Side-chain replacements in a minibinder against a SUKH-4 immunity protein

The binder covers a surface of loops and adjoining helical segments, where acidic and basic side chains lie among aromatic rings and small nonpolar patches. This surface belongs to the SUKH-4 immunity protein of a Micromonosporaceae toxin-antitoxin system. All structures, gains, losses and neutral results described here are computed, not measured.

Target sequence: MTMPGRSEVLALLRQFDDPDLLEHPAGFDYRAEQDRFRALASSLGRRLDCVCDVDAGMNVQDASYLGQLVVPAAATVGGTAIFVRVSNFGGLALFGAERPGIYDDEETLILIGERDLRAVLEALAEFGYVPLLEDVLAREYDGTSDALREAYTRYPASWFIRYFDYL

Starting sequence of the 64-residue binder: MRVRLIDEDGDTLASAEIPTSGKSDKNRRLLVPIREGYYLLVAAKIDEVDFDTVDEIAEILRRL

In silico complex, binder last:
Amino acid sequence: MTMPGRSEVLALLRQFDDPDLLEHPAGFDYRAEQDRFRALASSLGRRLDCVCDVDAGMNVQDASYLGQLVVPAAATVGGTAIFVRVSNFGGLALFGAERPGIYDDEETLILIGERDLRAVLEALAEFGYVPLLEDVLAREYDGTSDALREAYTRYPASWFIRYFDYL
Amino acid sequence: MRVRLIDEDGDTLASAEIPTSGKSDKNRRLLVPIREGYYLLVAAKIDEVDFDTVDEIAEILRRL
């Protein structure tokens, strides 16, 4: 399992960017996507011999993402927790150390380490998710949604907000 | 809270960690323009971020 390059990720971000629907795409099967996400959490827990903490469903509302799982720090080689956050769009899955925004991509890969990275990537691939790191998402949103752009008047929106944050 | 100076591609040029005692489960990630092609990325718990303080930091950086 390999991660897409920056150019490929940018193309995916633009491909799934609906100008009108910010929370989830048309025809979104919420129950099926929740089942897939919970199956991902179970699979990753088996691979890393732990129980992942899952925050999804009723706890995640008015957002562009479906849920987040956390591998507890005690179960990781690097001693930091590993999060995986899944967007409502495109099967896009952001992963990293501790929580979003703390580390850049280079720091993230060092902190997670090779064994745990392989487990994360294999679990994501098992369920058809596209693995993403943070740096490309930090870019200013330059997509087609005027509504998103207009909602962020004090500071511009980023691609992170488009896919992985509360709206 | 973590602050990073990034370019328009999202690459980190500099970073600093500022100890804080925020308690929220929710996070805020602010993209603050400094000058053409450069931003301050602020990642913090929602209860540790003061927009006026962020604006003051940004103004200091714009003068550098």

Target residues are always labelled as such, and all others belong to the binder. Each candidate is made from, and compared with, the best design so far, called the incumbent.

The first candidate is R2->E + D55->P. On the first strand, R2 forms a salt bridge with target E107 and a hydrogen bond to the backbone of target I102, while helical D55 pairs with target R154 and hydrogen-bonds to target Y155. The result is a large predicted loss, with no reliable binding pose. Glutamate probably repels target E107, and proline may disturb the helix.

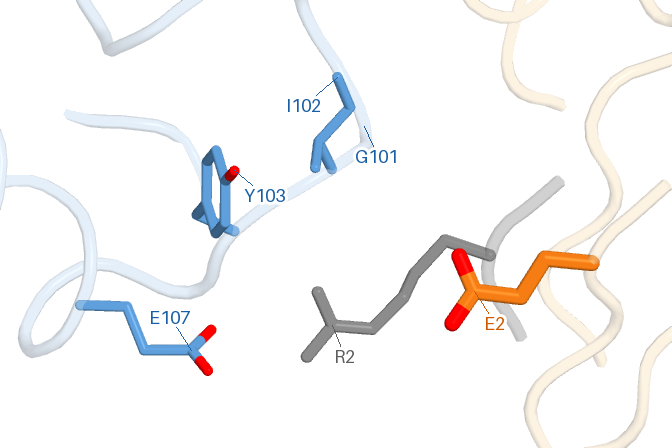
R2->E near target I102 and E107, with the old side chain gray, the new one orange and target residues blue. Each close-up shows one of several predicted models, with close polar atoms joined by dashes; only those that persist from model to model count as bonds in the text.

In G10->A + R29->H, loop residue G10 initially grazes the target, and third-strand R29 pairs with target E134 and rests on target F160. The candidate is predicted to be deleterious. A10 meets target D135, and H29 keeps target F160 while hydrogen-bonding to target E134 and D165. However, R2 and D9 lose their salt bridges and D9 a backbone hydrogen bond, which together may outweigh the additions.

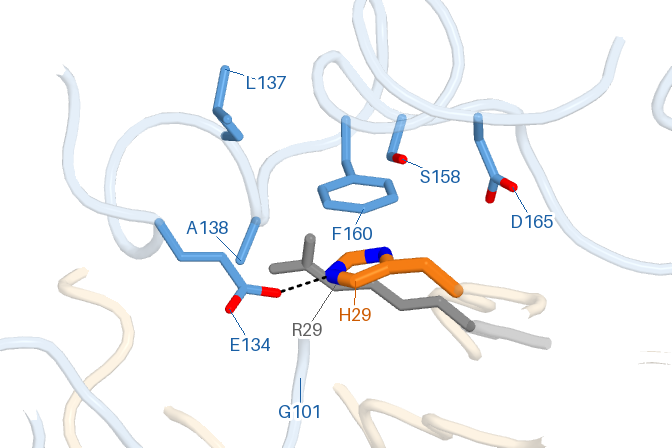
R29->H beside target E134, F160 and D165.

R4->P + G10->L alters the same glycine and a first-strand arginine that lies against target D104 and pairs with target D135. A large loss is predicted, and the binder cannot be placed with confidence. Proline removes a salt bridge and a backbone amide hydrogen, plausibly disrupting the strand, while leucine may crowd the loop.

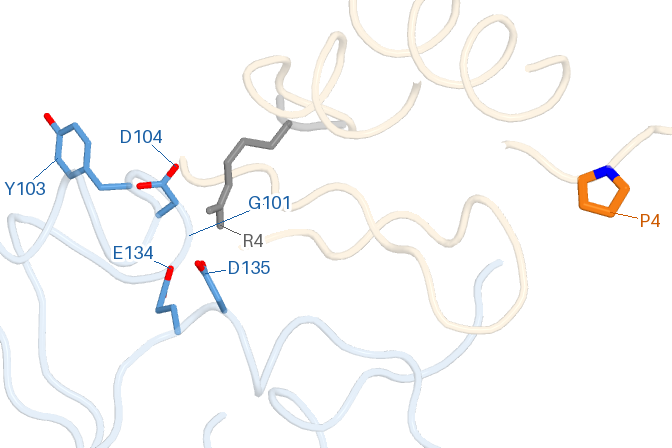
R4->P, overlaid on the earlier design's pose, near target D104 and D135.

E8->D + T12->W changes two loop residues: E8 brushes target R139, and T12 sits against target D104. The pair is predicted to be strongly deleterious. No dependable complex emerges, perhaps because tryptophan is too bulky for the space beside that aspartate.

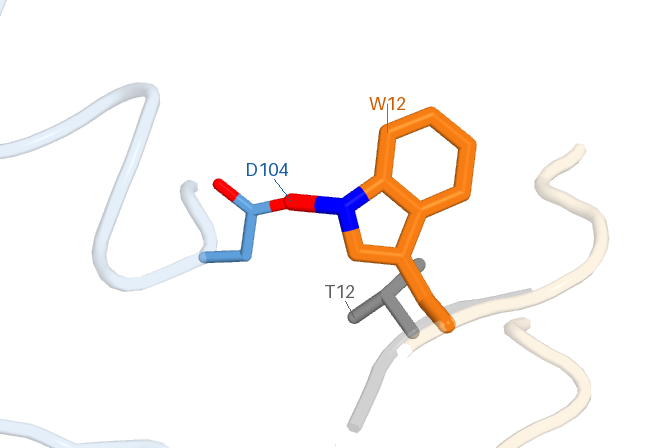
T12->W next to target D104.

E8->K + A44->G reverses the charge near target R139 and trims a fourth-strand residue that has no persistent target contact. This gives a predicted gain and becomes the incumbent. K8 remains marginal, G44 makes no steady contact, and R2 loses its hydrogen bond to target I102, so the contacts do not explain the improvement.

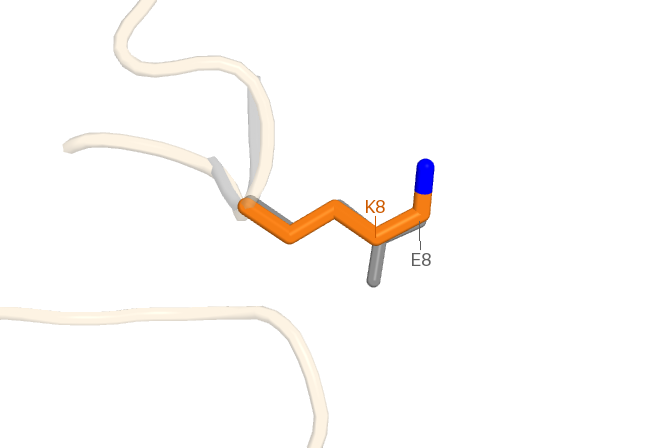
E8->K, with no target residue close enough to be drawn.

I6->L + V54->N replaces a strand residue resting on target A138 and a helical residue that skims target Y155. The outcome is a predicted loss. L6 scarcely reaches target A138, N54 has no lasting contact, F51 loses its packing against target Y155, and D55 loses its salt bridge. The original beta-branched side chains may position these elements better.

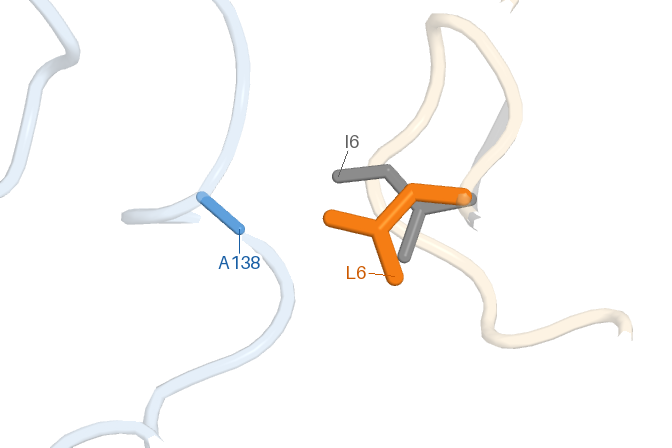
I6->L beside target A138.

In N27->E + P33->F, the original loop asparagine lightly touches target R99, and the third-strand proline lies against target P156. The predicted loss is large, and no convincing pose remains. Glutamate should be electrostatically compatible with the arginine, so crowding by phenylalanine is a plausible cause, although the two are not separated.

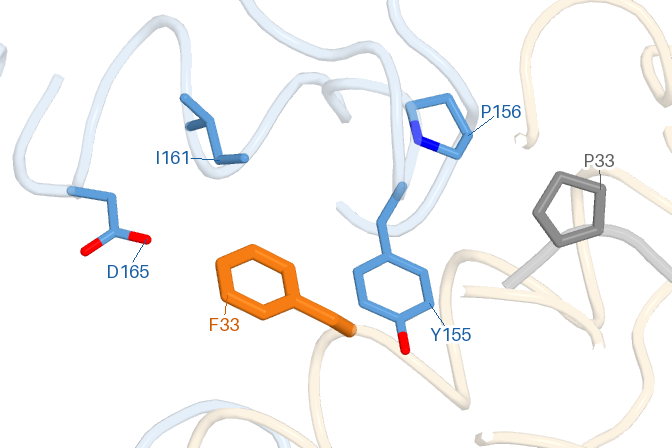
P33->F, overlaid on the earlier design's pose, near target Y155 and P156.

R4->N + R29->H removes two arginines. In the incumbent, R4 contacts target G101, D104 and D135, and R29 contacts target E134 and F160. The candidate is predicted to be strongly deleterious and lacks a reliable pose. Because H29 allowed a pose earlier, suspicion falls on N4, which is short and cannot form a salt bridge.

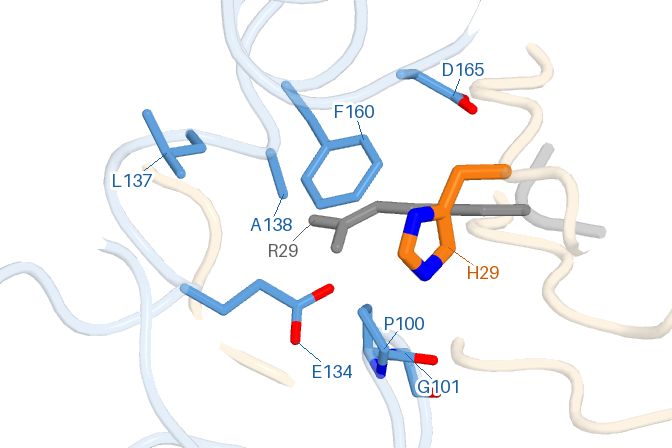
R29->H among target P100, E134 and F160.

L30->E + D55->F acts around target Y155, which both original residues touch, and D55 also pairs with target R154. A loss is predicted. Both new side chains lie against target Y155, F55 also meets target R154, and E48 picks up a salt bridge to that arginine. These contacts apparently do not offset losing the polar bonds of D55 and placing a charge against the ring.

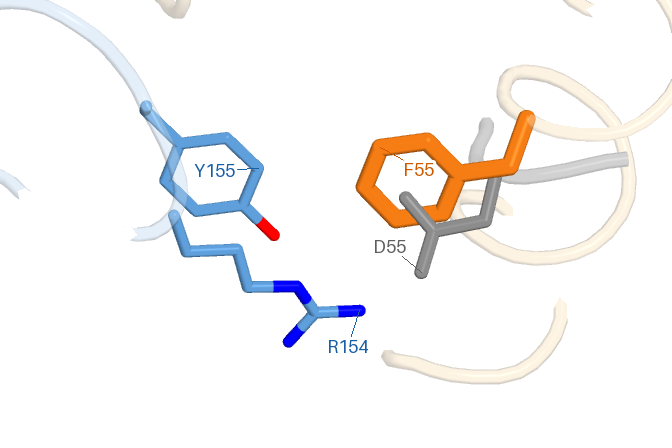
D55->F beside target R154 and Y155.

K8->E + K26->R restores the glutamate near target R139 and replaces a loop lysine that just reaches target Y166. It is predicted to be neutral, and the incumbent stays. R26 settles against target Y166 and R2 regains its hydrogen bond to target I102, but these additions appear either minor or offset by the reversal at position 8.

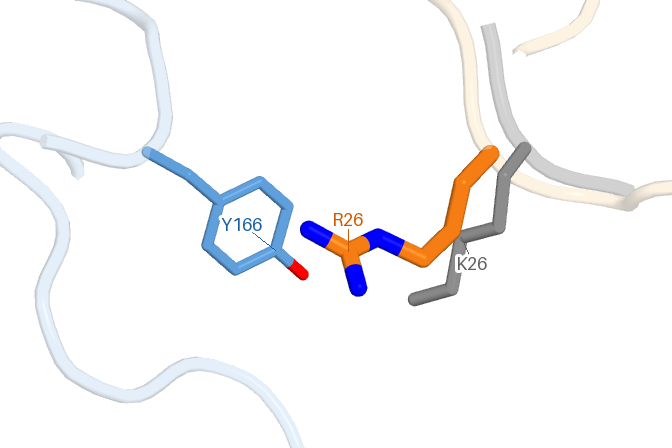
K26->R next to target Y166.

R29->Q + L41->F replaces the arginine touching target E134 and F160, along with a fourth-strand leucine that only grazes target G101 and A138. The pair is predicted to be beneficial and is carried forward. Q29 gives up the salt bridge but stays on target F160, F41 fits against target G101 and A138, and R2 and T12 gain hydrogen bonds. The aromatic ring plausibly fills space over these small target residues, though neither replacement is tested alone.

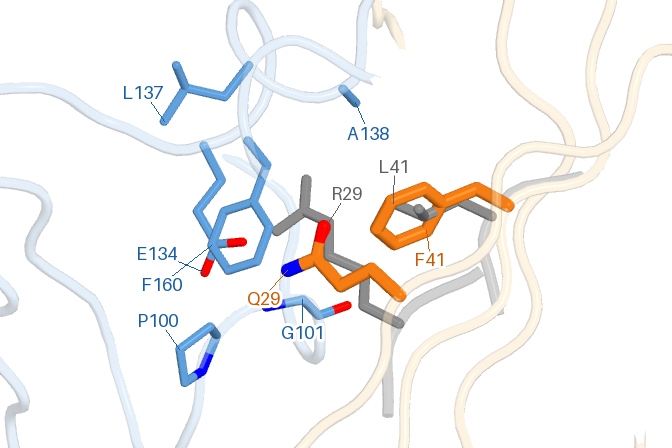
R29->Q + L41->F near target G101, E134, A138 and F160.

K26->R + N27->D changes neighbors that now engage the target more fully, with K26 against target Y166 and N27 hydrogen-bonded to target R99. A predicted gain makes this the incumbent. R26 keeps the tyrosine contact, and D27 forms a salt bridge with target R99. The new charge pair is a likely reason, since R26 appeared earlier in a neutral candidate, but that comparison does not isolate it.

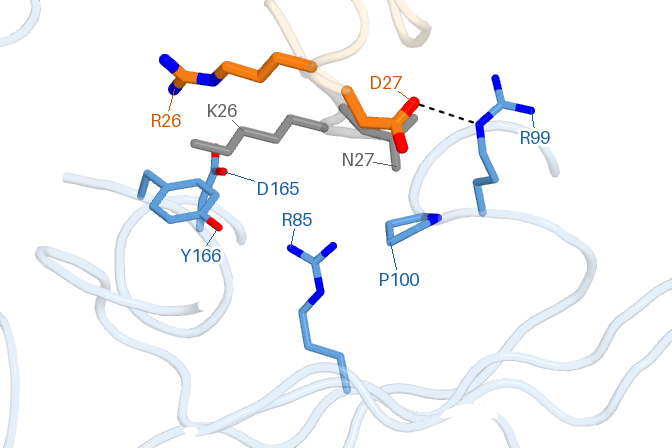
K26->R + N27->D near target R99 and Y166.

In K8->E + Y39->K, the outgoing lysine is peripheral to target R139, whereas fourth-strand Y39 lies against target E140 and hydrogen-bonds to it. A large predicted loss follows, without a trustworthy pose. E8 was compatible with earlier complexes, which suggests that a complementary charge cannot stand in for the tyrosine's ring and hydroxyl.

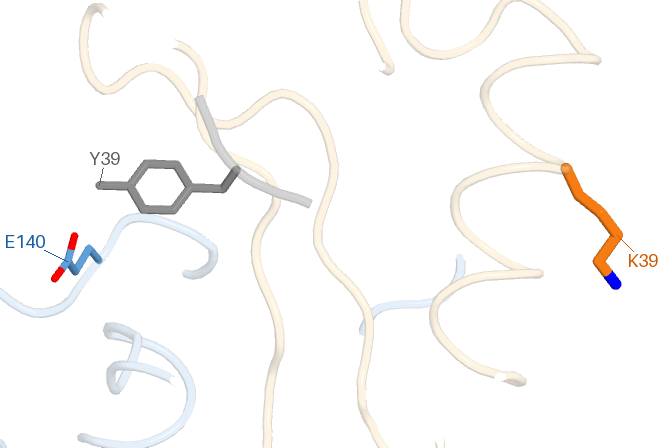
Y39->K, overlaid on the earlier design's pose, beside target E140.

D9->N + L30->I alters the leucine on target Y155 and a loop aspartate that pairs with target R139 and hydrogen-bonds through its backbone to target R6. The predicted effect is neutral, and neither replacement is kept. N9 retains the backbone bond and hydrogen-bonds to target R139, while I30 maintains the packing, so both seem adequate substitutes.

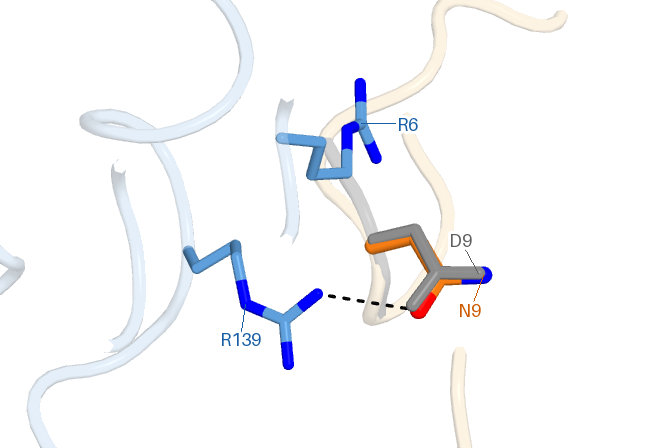
D9->N near target R6 and R139.

D9->W + Q29->W puts tryptophans where D9 engages target R6 and R139 and where Q29 meets target F160. This is predicted to be strongly deleterious. W9 keeps the backbone bond but trades the salt bridge for packing, W29 spreads over target P100, G101, E134 and F160, and T12 loses its hold on target D104. The added bulk may shift the binder away from its preferred seating.

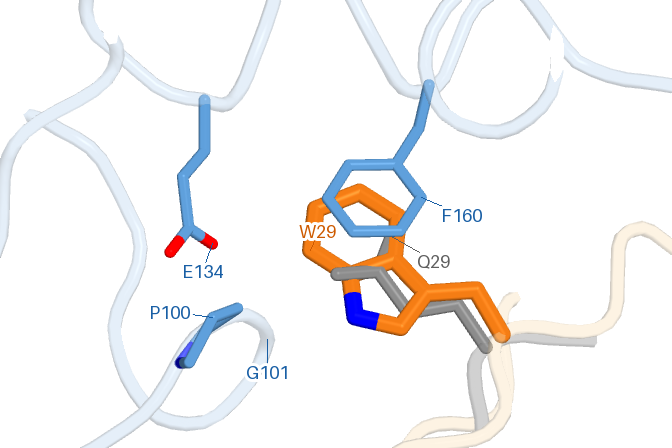
Q29->W among target P100, G101, E134 and F160.

D9->G + Y39->N removes the side chain paired with target R139 and shortens the one on target E140. The prediction is a large loss, with no well-defined complex. Glycine may loosen the loop, and asparagine probably lacks the reach and surface of tyrosine.

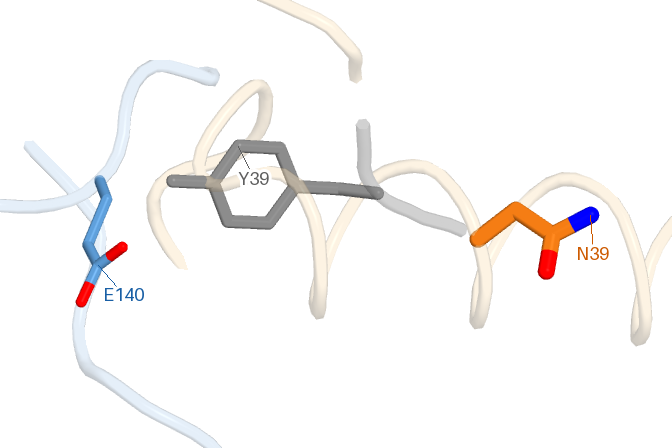
Y39->N, overlaid on the earlier design's pose, near target E140.

D9->E + P33->V lengthens the acid facing target R139 and replaces the proline on target P156. It is predicted to be strongly deleterious, and the binder's placement is unresolved. A second large loss involving P33 suggests that its compact ring matters, although the longer glutamate may also fit poorly.

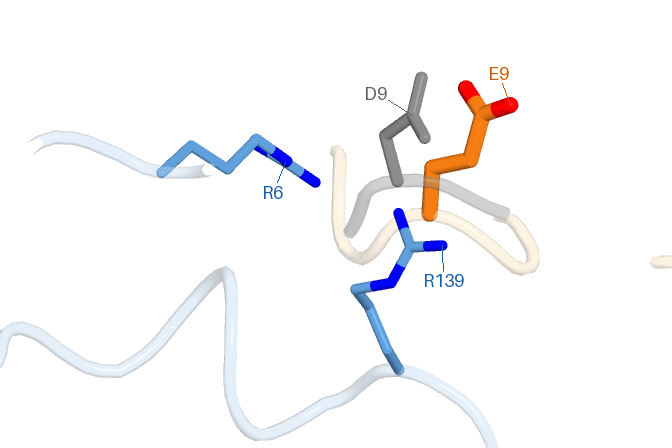
D9->E beside target R6 and R139.

V32->I + D55->P changes a strand valine resting on target Y155 and the aspartate bonded to target R154 and Y155. The result is a predicted loss. I32 keeps its contact, but P55 makes no steady one and F51 loses its packing against both target residues, consistent with a disturbed helix. A pose survives here, hinting that R2->E contributed to the larger loss in the first candidate.

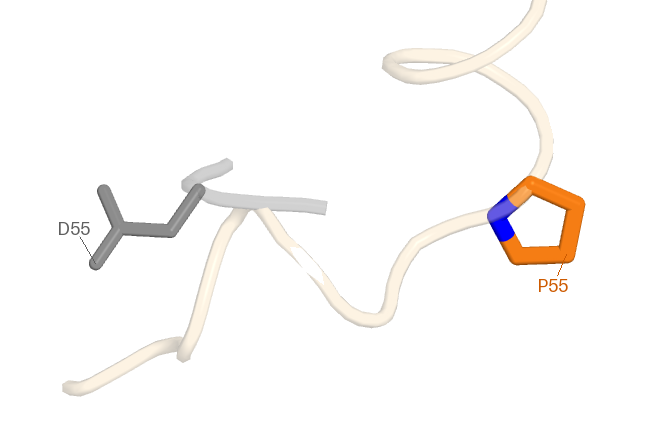
D55->P, with the old binder overlaid on the new pose and no target residue close enough to be drawn.

The best design carries E8->K + K26->R + N27->D + R29->Q + L41->F + A44->G. It shows a large predicted gain over the start, and its interface is modelled with confidence.

Final sequence: MRVRLIDKDGDTLASAEIPTSGKSDRDRQLLVPIREGYYLFVAGKIDEVDFDTVDEIAEILRRL

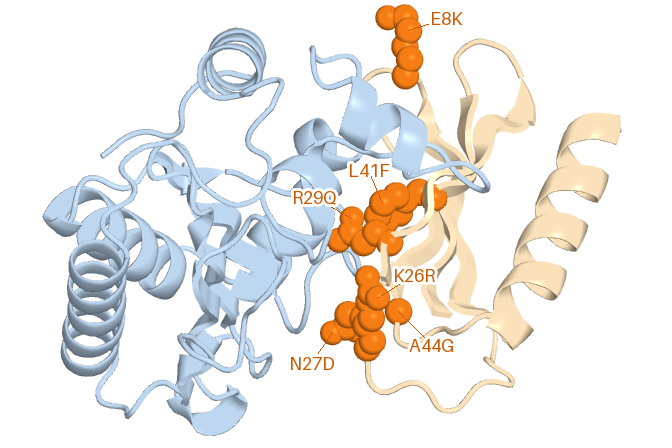
The final complex, with the target pale blue, the binder pale orange and side chains that differ from the start as orange spheres.

The predictions favor a binder that matches this target's charges locally. That means arginines at positions 2 and 4 for target E107 and D135, an aspartate at 27 for target R99, and aspartates at 52 and 55 for target R154. Position 9 accepts aspartate or asparagine opposite target R139, and position 29 can rest on target F160 as an uncharged glutamine. The favored packing places Y39 on target E140, F41 over target G101 and A138, I6 on target A138 and P33 on target P156, with nonpolar side chains at 30, 32 and 51 around target Y155.

Because the replacements come in pairs, these individual preferences remain inferences. The predictions disfavor proline at 4 or 55, an acid at 2, tryptophan at 9, 12 or 29, and the tested substitutes for P33 and Y39. Added bulk appears useful where it fills a gap and leaves the surrounding polar contacts in place.